Biochemist: The target is a DUF2383 domain-containing protein from Clostridium: MAYTIIDIINNLIDIEKKGFSIFREISNNCEDLRISIVSKTIANQERKYTQYYENLKKDIDVLDKEDIDFSIYDRISSRMQQFKISITMPVVTDIKKLINFARELSKENLALLIYIQGQLIRKETDTNMLAYNIMGKIIEEQEKYSKSLKALYK

The starting design is a 91-residue minibinder: QDDLLLFLRDFLDDDDDDYNFFDNSKKKFAIFKRIIDAFRDVDNPKAKDFLSFAEGLIDENKDDPDDPDVSYDIFFQIVIRFVILIDELDQ

Structure prediction before any mutation:
Amino acid sequence: MAYTIIDIINNLIDIEKKGFSIFREISNNCEDLRISIVSKTIANQERKYTQYYENLKKDIDVLDKEDIDFSIYDRISSRMQQFKISITMPVVTDIKKLINFARELSKENLALLIYIQGQLIRKETDTNMLAYNIMGKIIEEQEKYSKSLKALYK
Amino acid sequence: QDDLLLFLRDFLDDDDDDYNFFDNSKKKFAIFKRIIDAFRDVDNPKAKDFLSFAEGLIDENKDDPDDPDVSYDIFFQIVIRFVILIDELDQ
């Protein structure tokens, strides 16, 4: 009945799947071979993060997971849904616009992850020790990706 | 360059429901070799900068086990920069 870090990760998986679907659709629908290749490469990165989250859930499943306060989870879940809804099909006419879309999406995703970690610390220090550390690992992985996108086209 | 782009597209289209895509380090390194070989003798500063980056990244990771996450991260960085380079050279 109660929510845990697993419920947050399940929502992050749904977000990654939506990102995957958009980049894959761009790749499948674009006649420009270069845009298609770049978009498919980015789509597979989203698929990699889905697999990362699924494996992370398996690692966490064997641990004692503490309940997340309902009001805290409600705020987190609302923000995750708002971000998921905001992810829409872009107009892509060249590689630079495609990469800028990926950059902005990654930047917003990272901001969401940081928001989530911040909400967990403020209200429930005992509950937040596992969930805080898990969010920290997720943020580190997503920072690497965001940095790699930012380095393109310096 | 067009032949390599078509090969790369076909590799990426090797699909989707297959968990083994991320485990296919041998094919990824074969693609890296083809990309590097395509630009090895190109007398252009951007191509030389790309080669230095790509060879350095591969050398840093050549002794890694077949870790799909590390291998895909290298693949991602090299492939995207390769396509950007080709797009810029055509200008």

Where do they meet?

Structural biologist: Mainly where binder helices 1 and 5 lie against the target's helices. Helix 1 covers the target's Leu33 and Ile37, while helix 5 covers its Val38, Thr41, Ile42, Ile99 and Leu152. The target's Arg34, Lys40, Arg47 and Lys48 add positive charge. All structures and outcomes here are model predictions, untested by experiment.

Biochemist: The first step changes the binder's aspartate 13 to phenylalanine, isoleucine 80 to leucine and glutamate 88 to aspartate. What happens?

Structural biologist: It is predicted to be neutral, so the starting design remains the baseline. Phe13 trades a salt bridge with the target's Lys40 for packing against that lysine and Ser27. Leu80 touches the same residues as isoleucine, and position 88 loses only a marginal contact.

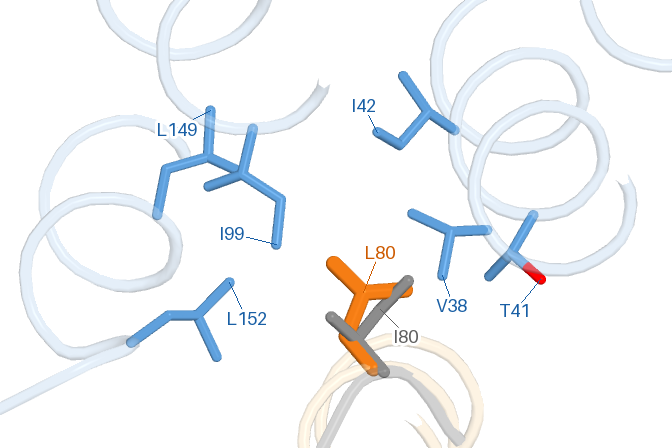
Isoleucine 80 to leucine, with the old side chain gray, the new one orange, and target residues including Val38, Thr41 and Leu152 blue. These views use one predicted model apiece and draw its polar contacts as dashes; some don't hold up in repeat predictions, and the text doesn't count them.

Biochemist: What about leucine 8 to isoleucine with isoleucine 80 to methionine?

Structural biologist: That is a predicted gain, and both mutations enter the baseline. Ile8 still rests on the target's Ile37. Met80, in helix 5, keeps the target's Val38, Thr41 and Leu152 and also reaches Ile42 and Ile99. Its longer, flexible chain probably fills this hydrophobic patch better, though neither mutation is tried alone.

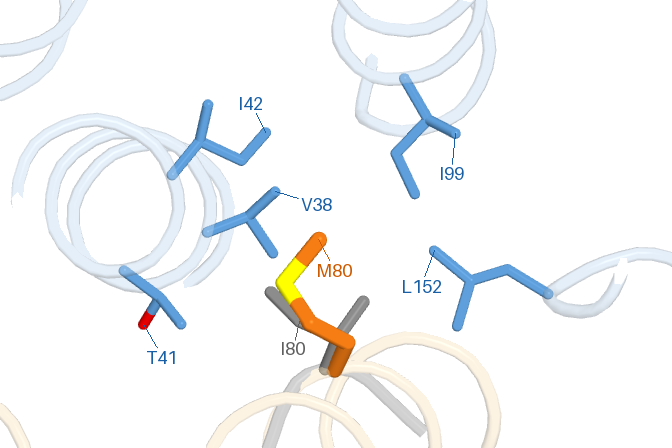
Isoleucine 80 to methionine, among target Val38, Thr41, Ile42, Ile99 and Leu152.

Biochemist: And leucine 12 to tyrosine, tyrosine 72 to glutamate and isoleucine 84 to asparagine?

Structural biologist: That design is far less likely to bind, by the model. Tyr12 adds a hydrogen bond to the target's Thr41, but Glu72 loses one there, along with packing on Asn44 and Gln45. Asn84 exchanges packing on the target's Ile99, Leu152 and Tyr153 for a hydrogen bond to the Leu152 backbone. Lost hydrophobic contact is a plausible cause, but the blame cannot be divided.

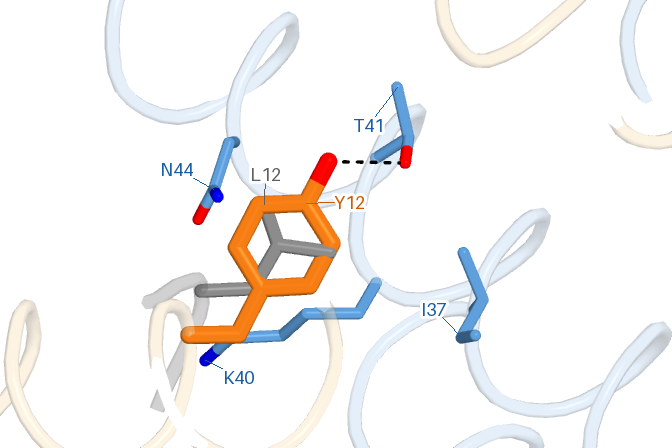
Leucine 12 to tyrosine, beside target Ile37, Lys40, Thr41 and Asn44.

Biochemist: Tyrosine 19 to glycine, glutamate 60 to lysine and isoleucine 86 to valine?

Structural biologist: These are predicted to be tolerated, but are not kept. Gly19 gives up the target's Gln51, position 60 has no lasting contact either way, and the smaller Val86 still meets the target's Arg34.

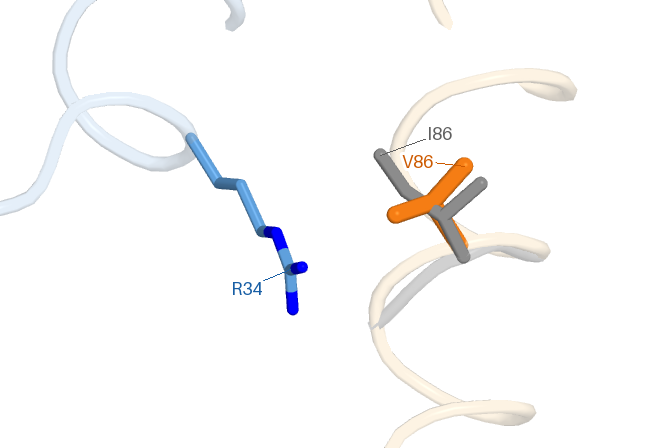
Isoleucine 86 to valine, next to target Arg34.

Biochemist: How do leucine 5 to valine, leucine 6 to isoleucine and aspartate 87 to tyrosine fare?

Structural biologist: Together they are predicted to be deleterious. Val5 retains its partners, while Ile6 only grazes the target's Leu33. Tyr87 gains packing but forfeits the salt bridge to the target's Arg34. That may matter, as may putting beta-branched residues, which suit helices less well, into helix 1.

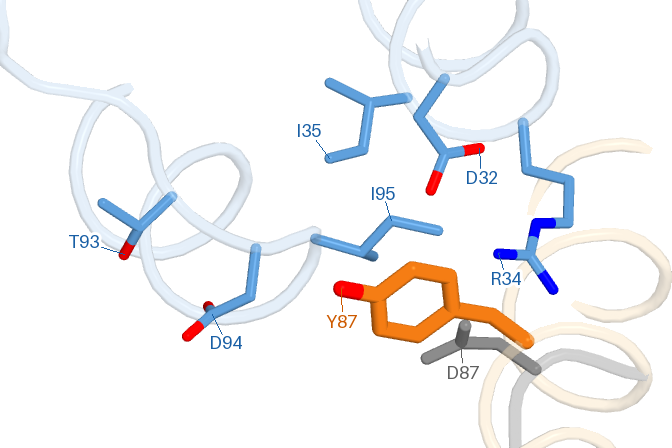
Aspartate 87 to tyrosine, near target Arg34, Ile35, Asp94 and Ile95.

Biochemist: Leucine 6 to glutamate with tyrosine 72 to phenylalanine?

Structural biologist: The prediction is neutral, and the baseline stands. Glu6 largely lets go of the target's Leu33. Phe72 cannot hydrogen-bond to the target's Thr41 backbone but still lies against Asn44, Gln45 and Lys48, so the hydroxyl looks dispensable.

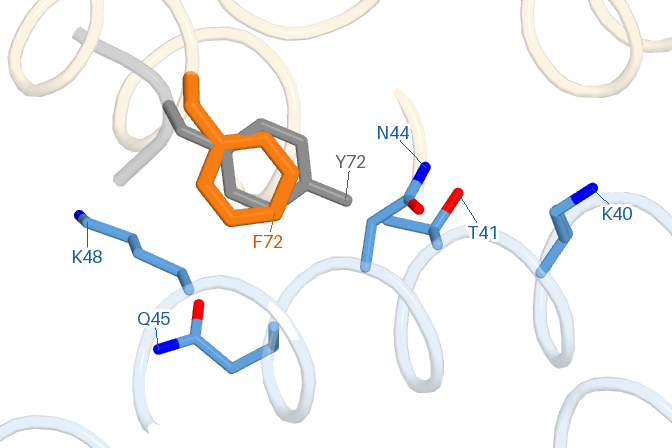
Tyrosine 72 to phenylalanine, with target Thr41, Asn44, Gln45 and Lys48.

Biochemist: What of aspartate 2 to asparagine and aspartate 90 to leucine?

Structural biologist: The design is about as likely to bind, by the model, and neither is retained. Position 2 still only brushes the target's Leu33. Leu90 loses a salt bridge to the target's Arg34, perhaps cheaply because the binder's Asp87 also pairs with it.

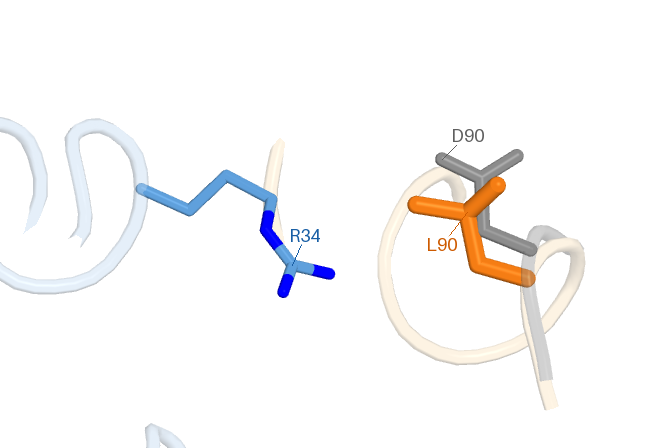
Aspartate 90 to leucine, beside target Arg34.

Biochemist: Arginine 9 to methionine and phenylalanine 22 to leucine?

Structural biologist: There is no predicted gain or loss, so the baseline holds. Met9 extends its packing to the target's Ser36 and Lys40, whereas Leu22 loses the ring's contacts with the target's Asn44, Arg47, Lys48 and Gln51. The effects may cancel, or both may be small.

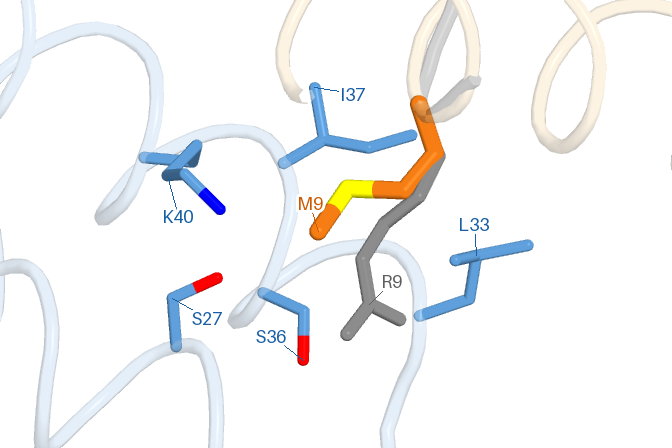
Arginine 9 to methionine, near target Leu33, Ser36, Ile37 and Lys40.

Biochemist: Then leucine 5 to proline, phenylalanine 22 to methionine and methionine 80 to leucine?

Structural biologist: This step is predicted to be damaging. Leu80 falls short of the target's Ile42 and Ile99, and Met22 makes no stable contact. Pro5 loses the target's Ile37 and, lacking a backbone NH, may disturb helix 1. Any of these could contribute.

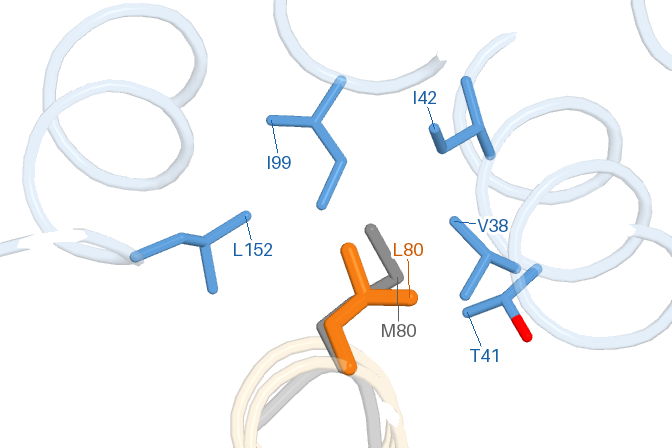
Methionine 80 to leucine, among target Val38, Thr41, Ile42, Ile99 and Leu152.

Biochemist: Aspartate 18 to glutamate and aspartate 73 to tyrosine?

Structural biologist: The pair is predicted to be neutral and is left behind. Position 18 loses a glancing contact with the target's Arg47. Tyr73 gives up a salt bridge to the target's Lys48, but the binder's Asp69 forms one instead, possibly compensating.

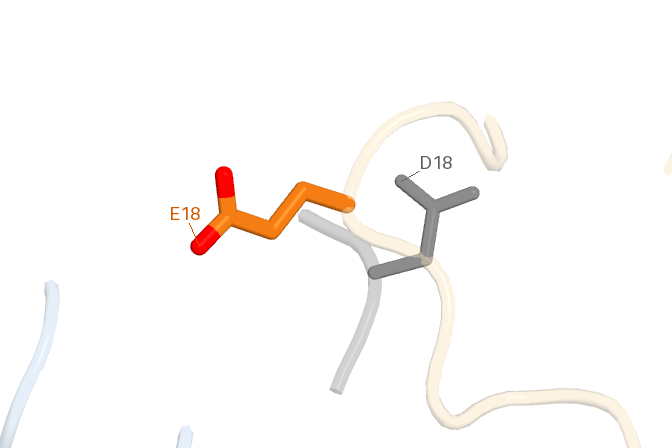
Aspartate 18 to glutamate, with no target residue close enough to draw.

Biochemist: How about leucine 12 to valine and aspartate 16 to glutamate?

Structural biologist: They are predicted to be tolerated, without displacing the baseline. Val12 loses the target's Ile37 and Thr41, keeps Lys40 and gains a backbone hydrogen bond to Asn44. Glu16 drops the salt bridge to the target's Arg47. The contacts do not clearly explain why this costs so little.

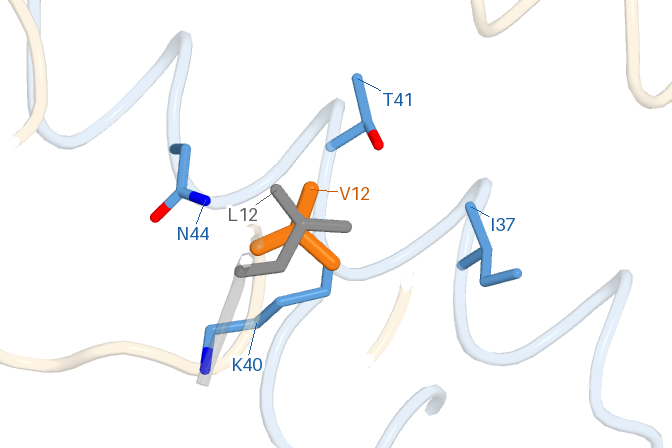
Leucine 12 to valine, with target Ile37, Lys40, Thr41 and Asn44.

Biochemist: Aspartate 2 to glutamate, leucine 5 to lysine and tyrosine 19 to aspartate?

Structural biologist: A predicted loss. Lys5 still lies against the target's Leu33 and Ile37 but brings positive charge close to its Arg34. Repulsion is a reasonable suspect, since Glu2 remains peripheral and Asp19 loses only the target's Gln51, as glycine does without apparent harm.

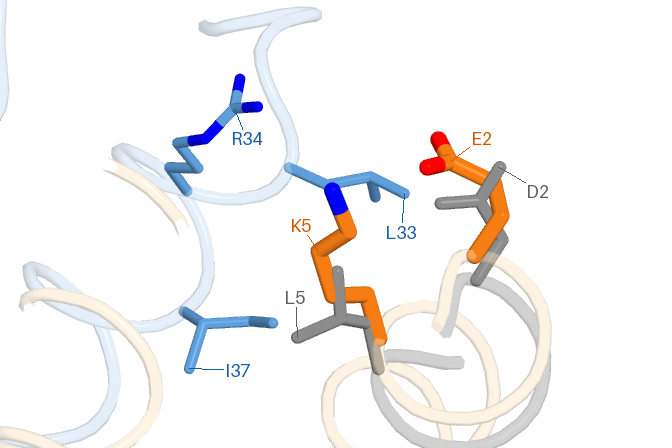
Leucine 5 to lysine and aspartate 2 to glutamate, near target Leu33, Arg34 and Ile37.

Biochemist: Phenylalanine 7 to isoleucine, tyrosine 19 to serine and tyrosine 72 to aspartate?

Structural biologist: The combination is predicted to be neutral and is not adopted. Position 7 stays off the interface, Ser19 loses the target's Gln51, and Asp72 keeps only a faint touch on its Lys48. The contacts leave that tolerance unexplained, but it suggests the large loss with Glu72 owes more to the accompanying Tyr12 or Asn84.

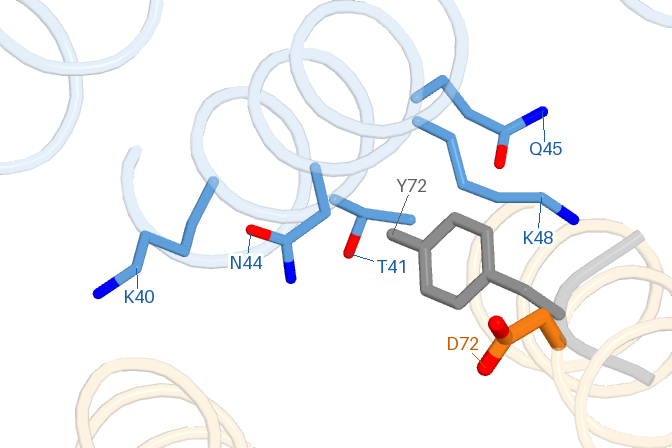
Tyrosine 72 to aspartate, beside target Thr41, Asn44, Gln45 and Lys48.

Biochemist: And aspartate 2 to arginine, leucine 5 to methionine and serine 71 to leucine?

Structural biologist: This is predicted to be beneficial and becomes the baseline. Arg2 now settles against the target's Leu33. Met5 keeps the target's Leu33 and Ile37 and adds Arg34, offering length without lysine's charge. Leu71 makes no consistent contact, though it might stabilize helix 5. The credit belongs to the set.

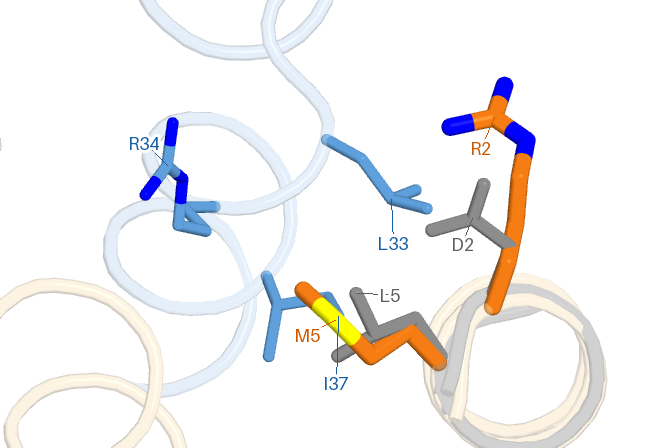
Leucine 5 to methionine and aspartate 2 to arginine, near target Leu33, Arg34 and Ile37.

Biochemist: Arginine 9 to leucine, aspartate 15 to leucine and isoleucine 84 to valine?

Structural biologist: The result is less likely to bind, by the model. Leu9 adds the target's Ser36 and Ile37, but Leu15, in a loop, keeps only a backbone hydrogen bond to its Arg47, losing the salt bridge and packing. The shorter Val84 misses the target's Ile99. Either loss might outweigh the added contact.

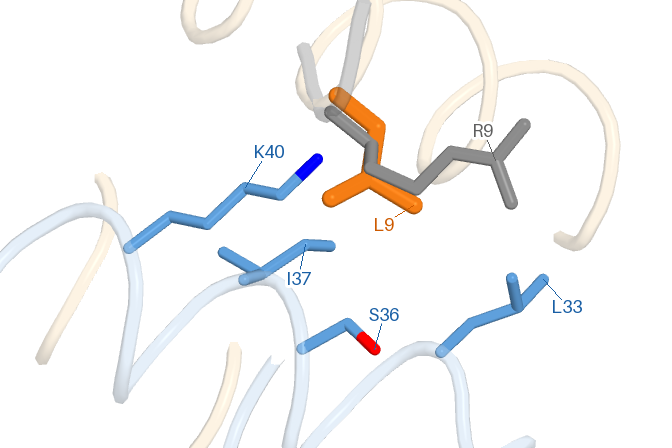
Arginine 9 to leucine, with target Leu33, Ser36, Ile37 and Lys40.

Biochemist: Which design comes out best overall?

Structural biologist: The one carrying aspartate 2 to arginine, leucine 5 to methionine, leucine 8 to isoleucine, serine 71 to leucine and isoleucine 80 to methionine. It is a predicted gain over the start, with a confidently modelled interface: QRDLMLFIRDFLDDDDDDYNFFDNSKKKFAIFKRIIDAFRDVDNPKAKDFLSFAEGLIDENKDDPDDPDVLYDIFFQIVMRFVILIDELDQ

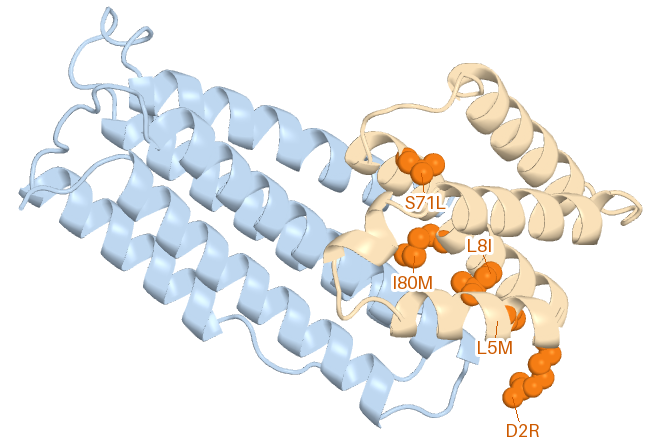
The final complex, with the target pale blue, the binder pale orange and side chains that differ from the start as orange spheres.

Biochemist: So what does this target want from a binder?

Structural biologist: The predictions favor long, uncharged side chains on its hydrophobic patches, although every step mixes mutations. On the binder, that means Met80 reaching the target's Ile42 and Ile99, Ile84 alongside it, and Met5 over the target's Leu33 and Ile37. The binder's Phe76 and Val83 also pack in the interface but are never varied. Acidic residues appear useful at binder positions 87 and 15, opposite the target's Arg34 and Arg47, while positions 19, 72, 73 and 90 are more forgiving.

The predictions disfavor designs with valine, proline or lysine at binder position 5, a smaller or polar residue at 84, leucine in place of Met80, or a hydrophobic replacement for Asp15 or Asp87.